# Tuning a nanobody against an FHA domain

The target is an FHA domain-containing protein from the Parcubacteria group: MEDTRMGPHSADDTVINKCQAYFQLLIFTFGHKEHIANLKTGNNIIGRTDESDIIIRDCQVSKRHCTIQISPCGAFLSDDGSTNGTFVSCEKVGNSPRKLENGDTIHIGQSLLQFITNV

The starting binder is a nanobody: DVQLVESGGGLVQPGGSLRLSCAASGRLFRLVAMGWFRQAPGKEREFVVAINSADKTKDAVSLEGRFTISRDNAKNTVYLQINSLRPEDTAVYYCASSFSPNPSLFSREDRYNYWGQGTLVTVSS

A model of the two together, with the target as the first chain:
Amino acid sequence: MEDTRMGPHSADDTVINKCQAYFQLLIFTFGHKEHIANLKTGNNIIGRTDESDIIIRDCQVSKRHCTIQISPCGAFLSDDGSTNGTFVSCEKVGNSPRKLENGDTIHIGQSLLQFITNV
Amino acid sequence: DVQLVESGGGLVQPGGSLRLSCAASGRLFRLVAMGWFRQAPGKEREFVVAINSADKTKDAVSLEGRFTISRDNAKNTVYLQINSLRPEDTAVYYCASSFSPNPSLFSREDRYNYWGQGTLVTVSS
Repeated sequence: MEDTRMGPHSADDTVINKCQAYFQLLIFTFGHKEHIANLKTGNNIIGRTDESDIIIRDCQVSKRHCTIQISPCGAFLSDDGSTNGTFVSCEKVGNSPRKLENGDTIHIGQSLLQFITNV
Repeated sequence: DVQLVESGGGLVQPGGSLRLSCAASGRLFRLVAMGWFRQAPGKEREFVVAINSADKTKDAVSLEGRFTISRDNAKNTVYLQINSLRPEDTAVYYCASSFSPNPSLFSREDRYNYWGQGTLVTVSS
């Protein structure tokens, strides 16, 4: 239970400090190894191209597909006009942002993004 | 990764019923859509029925509701109930899974990521 954090080096720190909020996506894309992306405070643009903050190598994902906004009020998912839609728990995200809870699964294209947080 | 194994195929009489099973392995079972396809001798593989992780279903209209899918998350298994079997239902039946939850895409074979090896159903004429 003791905090084993190595210090403030964010680039080298893959172990999340339990006393600090973290927000992550566990990403599964068909044909690719699963991986974890960290979410930053503010807007995290998710899309197929390198103009996105989080790049999904999936041809069924739009160039700019959806955005996760991290704030003190929580994590909110918005669809950015995607061709194939953005879904949470099989429910399409509509015109209003959807608040994300730990363990929620986002479906876009042929990819699954599981939202993980300690808050 | 998801591995899929179908079972329950065999020889049945016309008008009979059969239940096929698809056992899935892997931690993503509860998050994916599952579908059944079939391929009769000399024909292209065709969509039968699918179900997503929220239990929304879609079946092929041409099959007149004779094919029903169900899901048992505790056993990581989907089932295909086939009723009123006809000789033209003779085919290899394939279980498949898709990361897409969208029912409008269930009939599209190219949206399915993982496939089983198939189980043969033969309906005597």

The site on the target combines strand residues (Phe28, Thr105, His107, Ser111, Leu112, Gln114) with loop residues (Phe30, Glu34, Gln60, Asn84, Phe87, Cys90, Gly109, Gln110). Numbering runs sequentially along each chain rather than following an antibody scheme.

Every structure here, and every gain, loss or tie, is computed rather than measured. Each design mutates the parent, meaning the best binder so far.

## Design 1

If I mutate Leu28 to Pro, does predicted binding go down? Yes, it drops steeply.

In CDR1, the binder's Leu28 rests against the target's Phe28, and the variant cannot be placed reliably. Proline shortens the hydrophobic reach and constrains the backbone, and either could matter.

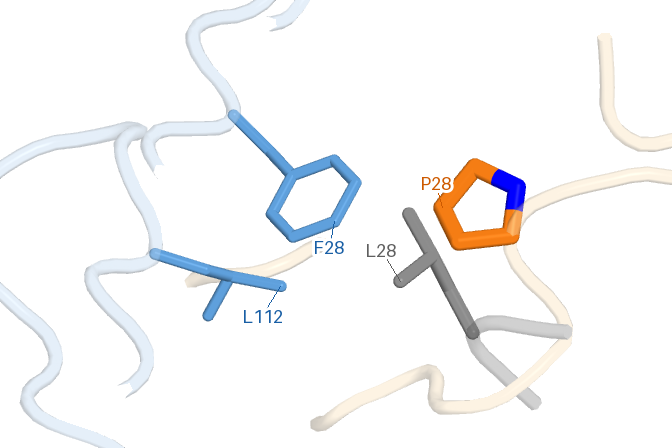
Leu28 to Pro, overlaid on the parent's pose near target Phe28 and Leu112, with the old side chain gray, the new one orange and target residues blue. These views use one predicted model apiece and draw its polar contacts as dashes; the text goes by what most predictions agree on, which may be fewer bonds.

## Design 2

Is Arg27 to Gly, together with Ser53 to Glu, predicted to be deleterious to binding? Yes, severely.

Arg27 in CDR1 forms a salt bridge with the target's Glu34, which glycine cannot do. Ser53 in CDR2 only grazes the target's Cys90, where glutamate would add bulk and charge. No convincing pose emerges, and the two effects cannot be separated.

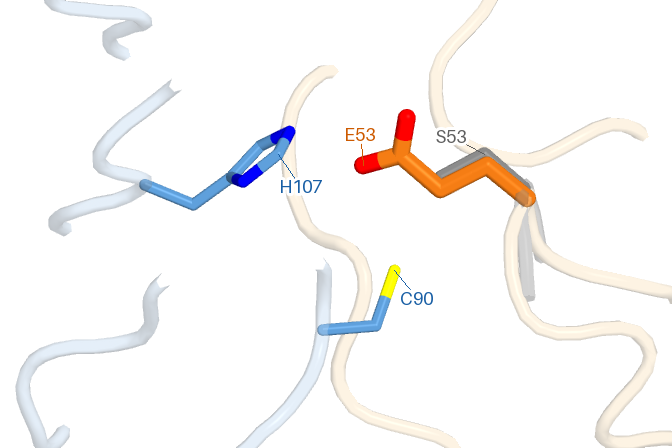
Ser53 to Glu, overlaid on the parent's pose near target Cys90 and His107.

## Design 3

Compare the Asn52 to Leu variant with the parent: which is predicted to bind more tightly? The parent, by far.

Asn52 in CDR2 lies against the target's Cys90. Leucine might seem a natural neighbor for cysteine, yet the modelled complex becomes uncertain. Asparagine's shape or polar amide may support the loop, though the contacts do not settle this.

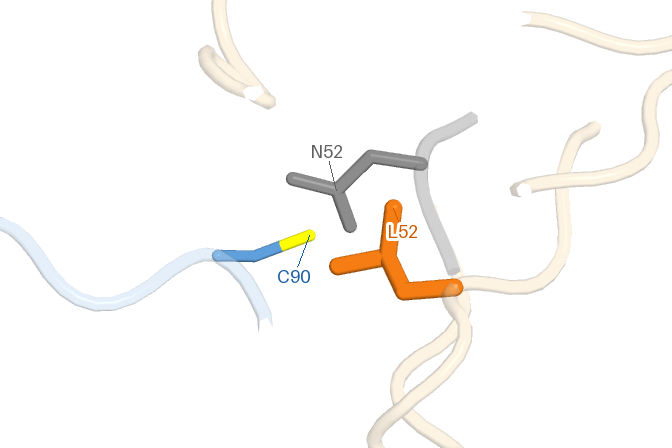
Asn52 to Leu beside target Cys90.

## Design 4

Does predicted binding rise after Arg27 to Tyr and Asp110 to Glu? No, it falls.

Tyrosine lacks the charge that pairs Arg27 with the target's Glu34. In CDR3, the binder's Asp110 has a backbone hydrogen bond to the target's Gln110, which glutamate could in principle keep. That makes the salt bridge the likelier suspect, but neither mutation is isolated and the pose is unreliable.

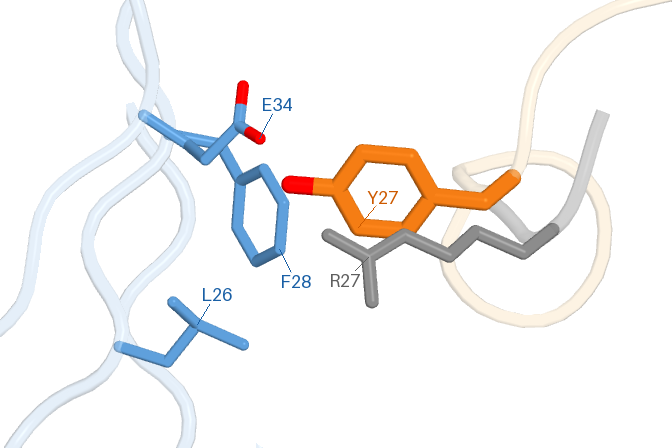
Arg27 to Tyr near target Leu26, Phe28 and Glu34.

## Design 5

Does Ala54 to Tyr weaken the predicted interaction? Yes, greatly.

Ala54 in CDR2 sets its methyl group against the target's Cys90. The tyrosine variant finds no dependable fit, perhaps because a ring needs more room than this spot offers.

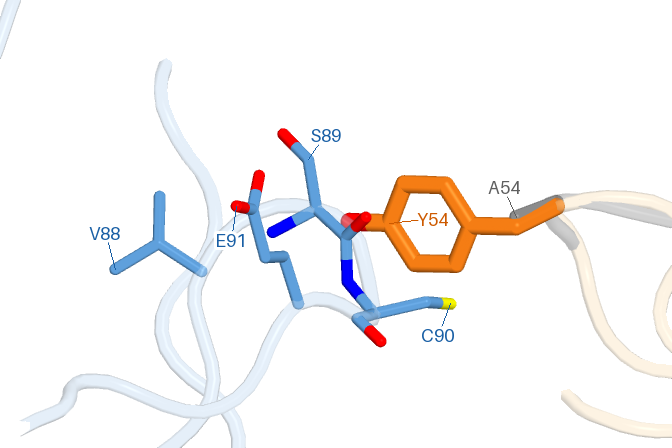
Ala54 to Tyr, overlaid on the parent's pose near target Val88, Ser89, Cys90 and Glu91.

## Design 6

If I mutate Pro101 to Tyr, does predicted binding go down? Yes, sharply.

Pro101 in CDR3 nestles among the target's Phe87, Cys90 and His107. With tyrosine, the model loses confidence in the complex. The large side chain probably crowds a space suited to a compact one.

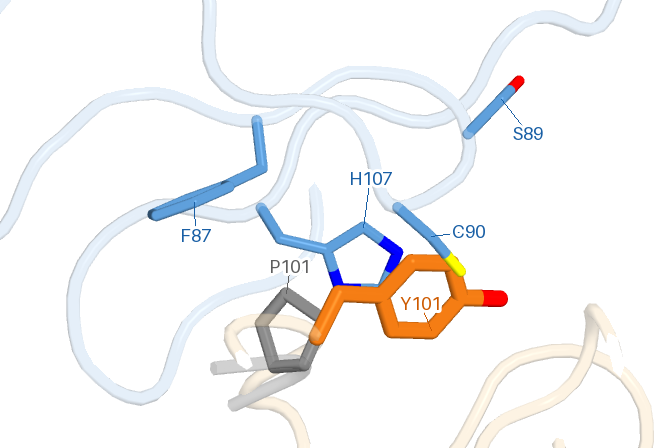
Pro101 to Tyr near target Phe87, Ser89, Cys90 and His107.

## Design 7

Is Ala54 to Leu expected to harm binding? Yes, badly.

Alanine's contact with the target's Cys90 again gives way to an uncertain pose. Since both an aliphatic and an aromatic replacement fare poorly, size seems to be the problem.

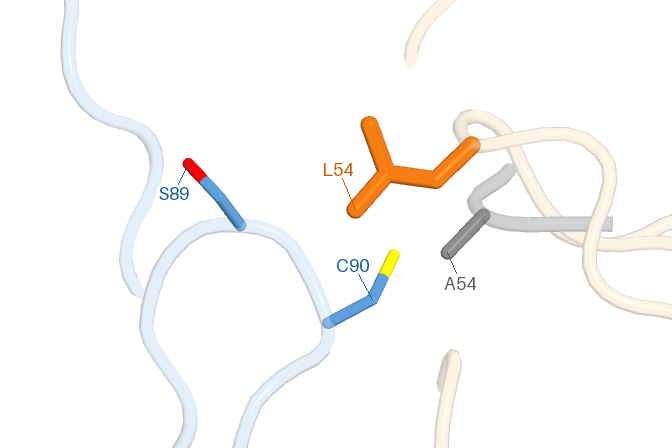
Ala54 to Leu beside target Ser89 and Cys90.

## Design 8

Which is predicted to bind more tightly, the Leu31 to Phe variant or the parent? The variant.

Leu31 in CDR1 contributes a backbone hydrogen bond to the target's His107. Phenylalanine keeps it and also lays its ring against the target's Thr105 and Leu112. Covering this strand surface apparently outweighs a cost in CDR3, where Phe99 loses contact with target Phe30 and Leu112. This design becomes the parent.

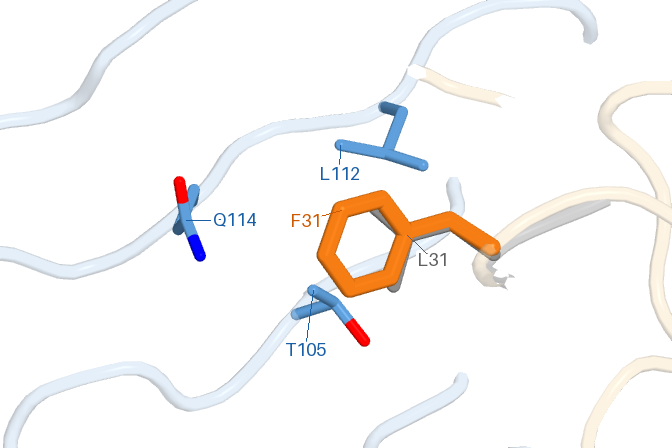
Leu31 to Phe near target Thr105, Leu112 and Gln114.

## Design 9

Determine whether predicted binding rises after Arg27 to Trp and Asn52 to Leu. No, it falls a long way.

In this parent, Arg27 leans on the target's Phe28 while pairing with Glu34, and Asn52 still meets Cys90. The variant has no trustworthy pose. Tryptophan cannot form the salt bridge, but Asn52 to Leu was already very damaging alone, so little can be concluded about tryptophan.

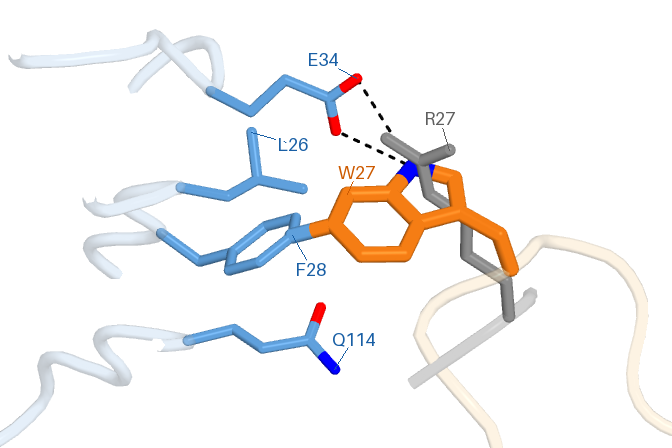
Arg27 to Trp near target Leu26, Phe28, Glu34 and Gln114.

## Design 10

Does Pro101 to Val weaken the modelled interaction? No, it is essentially unaffected.

Valine keeps proline's contacts with the target's Cys90 and His107 but not Phe87, while the binder's Phe99 parts from target Ser111. Compactness therefore seems more important here than proline's ring. The parent keeps Pro101.

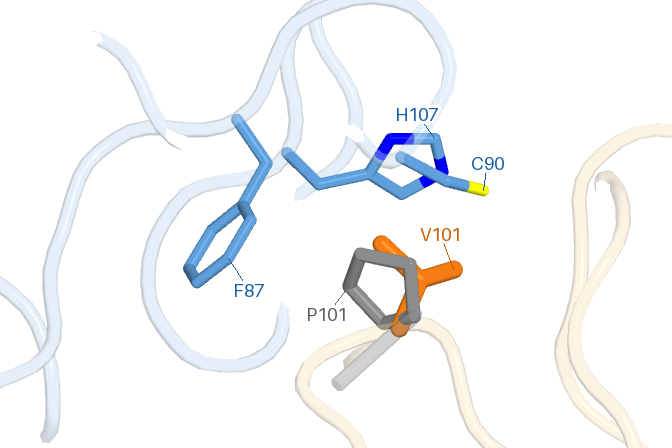
Pro101 to Val among target Phe87, Cys90 and His107.

## Design 11

If I mutate Arg111 to Ser, does predicted binding go down? No, it holds steady.

The binder's Arg111, in CDR3, lies against the target's Gln60, whereas serine merely brushes the target's Gln110. Neither arginine's length nor its charge appears necessary. With no gain, the mutation is not kept.

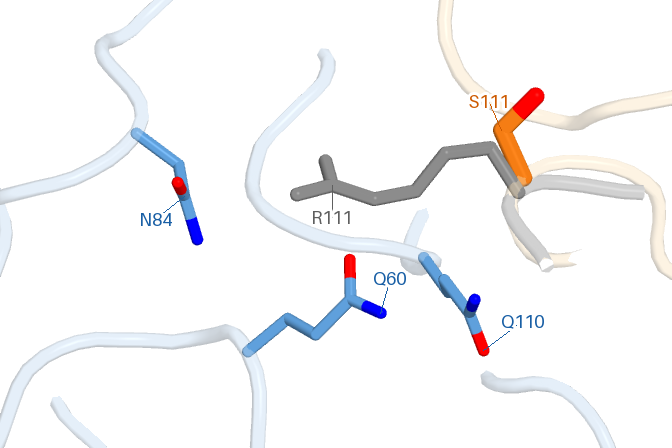
Arg111 to Ser near target Gln60, Asn84 and Gln110.

## Design 12

Is Phe31 to Met, together with Pro101 to Leu, predicted to be deleterious? Yes, strongly.

Methionine replaces the flat ring covering target Thr105 and Leu112 with a flexible chain. Leucine is bulkier than proline or valine and may crowd target Phe87, Cys90 and His107. The pose is uncertain, and either mutation could be responsible.

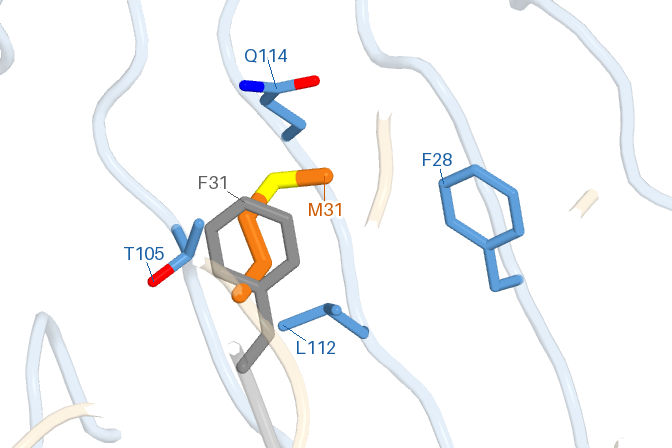
Phe31 to Met near target Phe28, Thr105, Leu112 and Gln114.

## Design 13

Compare the parent with a variant carrying Leu28 to Val and Asp110 to Arg: which is predicted to bind more tightly? The parent.

Valine may be too short to match leucine's contact with the target's Phe28. The binder's Asp110 now only skims target Gln60 and Gln110, but arginine reverses its charge and adds length. The variant cannot be positioned confidently, and the cause stays open.

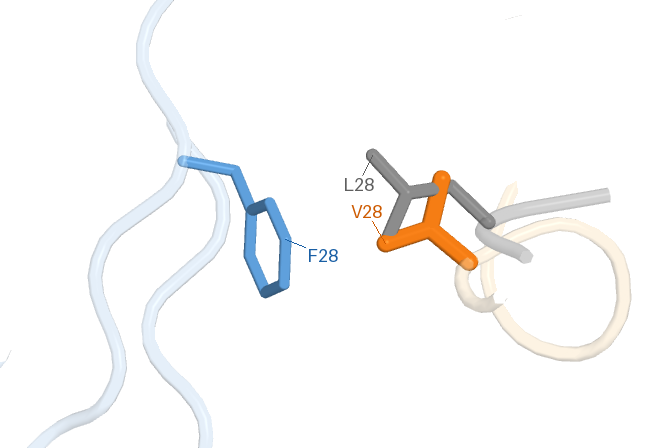
Leu28 to Val beside target Phe28.

## Design 14

Does predicted binding rise after Arg111 to Lys? No, it stays flat.

Lysine retains the positive charge but makes only glancing contact with the target's Gln60, where arginine sits closer. As with serine, this suggests that the contact contributes little. Arg111 stays.

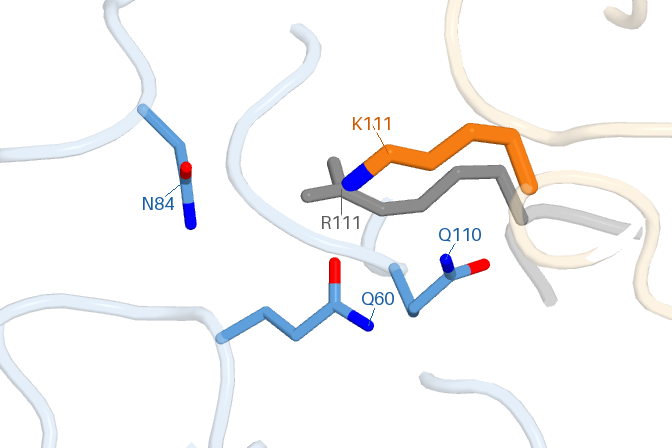
Arg111 to Lys near target Gln60, Asn84 and Gln110.

## Design 15

Do Leu28 to Gly and Tyr114 to Phe weaken the predicted interaction? Yes, drastically.

Glycine removes the side chain that meets the target's Phe28. The binder's Tyr114, in CDR3, rests on target Phe30, and phenylalanine drops only its hydroxyl. Glycine is the more plausible cause, although a double mutant without a reliable pose cannot prove it.

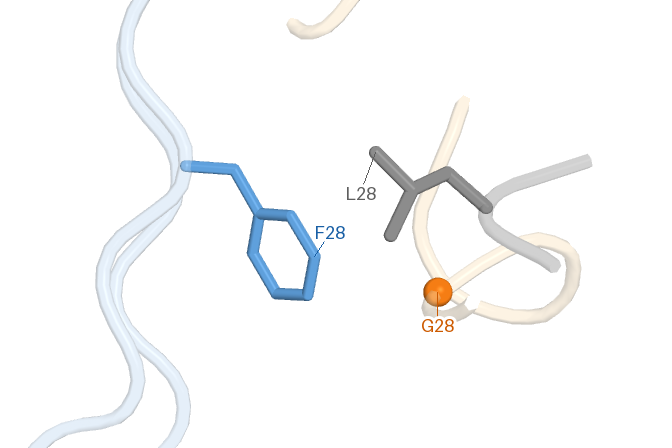
Leu28 to Gly beside target Phe28.

## Design 16

If I mutate Asn102 to Asp, does predicted binding go down? No, it goes up.

Both residues sit in CDR3 against the target's Phe87, and the binder's Arg27 loses its contact with target Phe28. Aspartate adds negative charge with little change in shape, so electrostatics may help, but the contacts do not explain the gain. This design, carrying Phe31 and Asp102, becomes the parent.

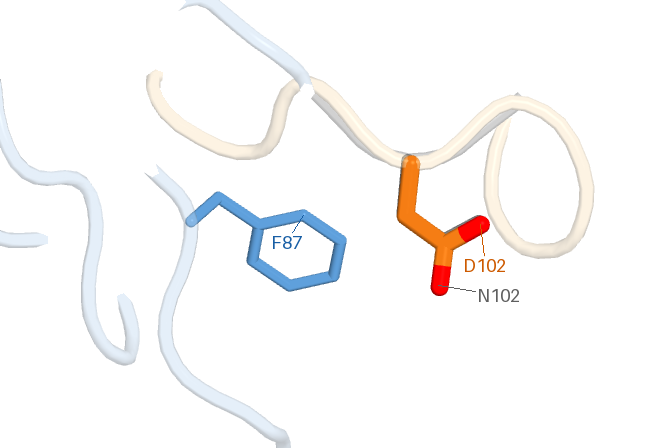
Asn102 to Asp beside target Phe87.

## Design 17

Is Arg27 to Lys predicted to be deleterious to binding? No, it is neutral.

Lysine preserves the salt bridge to the target's Glu34 and also touches Phe28, while the binder's Arg111 gains a hydrogen bond to target Gln60. Positive charge seems to be what counts, consistent with the poorer double mutants that removed it. The parent keeps Arg27.

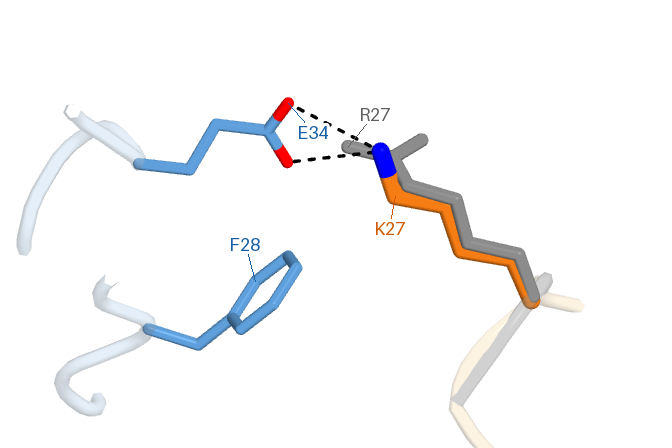
Arg27 to Lys near target Phe28 and Glu34.

## Design 18

Which is predicted to bind more tightly, the parent or a variant with Leu28 to Ile and Asn113 to Gln? The variant.

Isoleucine keeps leucine's contact with target Phe28 and also reaches Leu112. In CDR3, glutamine stays on target Phe30, as asparagine did, and its longer side chain now meets and hydrogen-bonds with target Gln110. The binder's Phe99 also regains target Leu112. Either mutation or both could supply the gain, and both are kept.

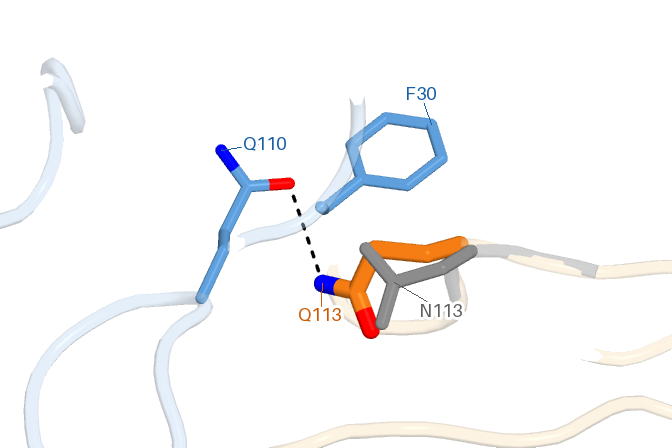
Asn113 to Gln near target Phe30 and Gln110.

## What this target wants from a binder

The best design combines Leu28 to Ile, Leu31 to Phe, Asn102 to Asp and Asn113 to Gln: DVQLVESGGGLVQPGGSLRLSCAASGRIFRFVAMGWFRQAPGKEREFVVAINSADKTKDAVSLEGRFTISRDNAKNTVYLQINSLRPEDTAVYYCASSFSPDPSLFSREDRYQYWGQGTLVTVSS

It is predicted to bind far better than the starting nanobody, with moderate confidence in the modelled interface.

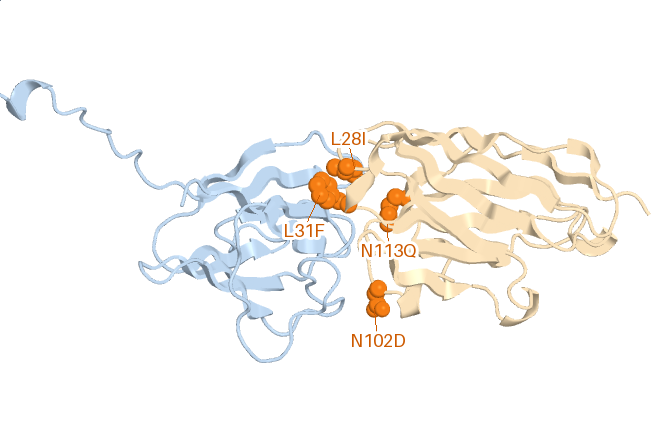
The final complex, with the target pale blue, the binder pale orange and side chains that differ from the start as orange spheres.

The predictions favor hydrophobic cover for the target's Phe28, Thr105 and Leu112, supplied by isoleucine or leucine at binder position 28 and phenylalanine at 31, whose backbone also bonds to target His107. The binder's Phe99, never mutated, spans target Phe28, Phe30 and Gln110 through Leu112, while Tyr114 adds a ring against Phe30.

Around this core, they favor arginine or lysine at binder position 27 for target Glu34, and aspartate at 102 beside target Phe87. Glutamine at 113 reaches target Gln110, though its benefit is seen only alongside Ile28. Binder position 111 tolerates both substitutions tried.

Near the target's Cys90, the predictions favor compact binder residues: Asn52, Ala54, and proline or valine at 101. They argue against leucine at 52, bulk at 54 or 101, and proline at 28. Shrinking residue 28 or removing the charge at 27 also looks unfavorable, though that evidence comes largely from double mutants.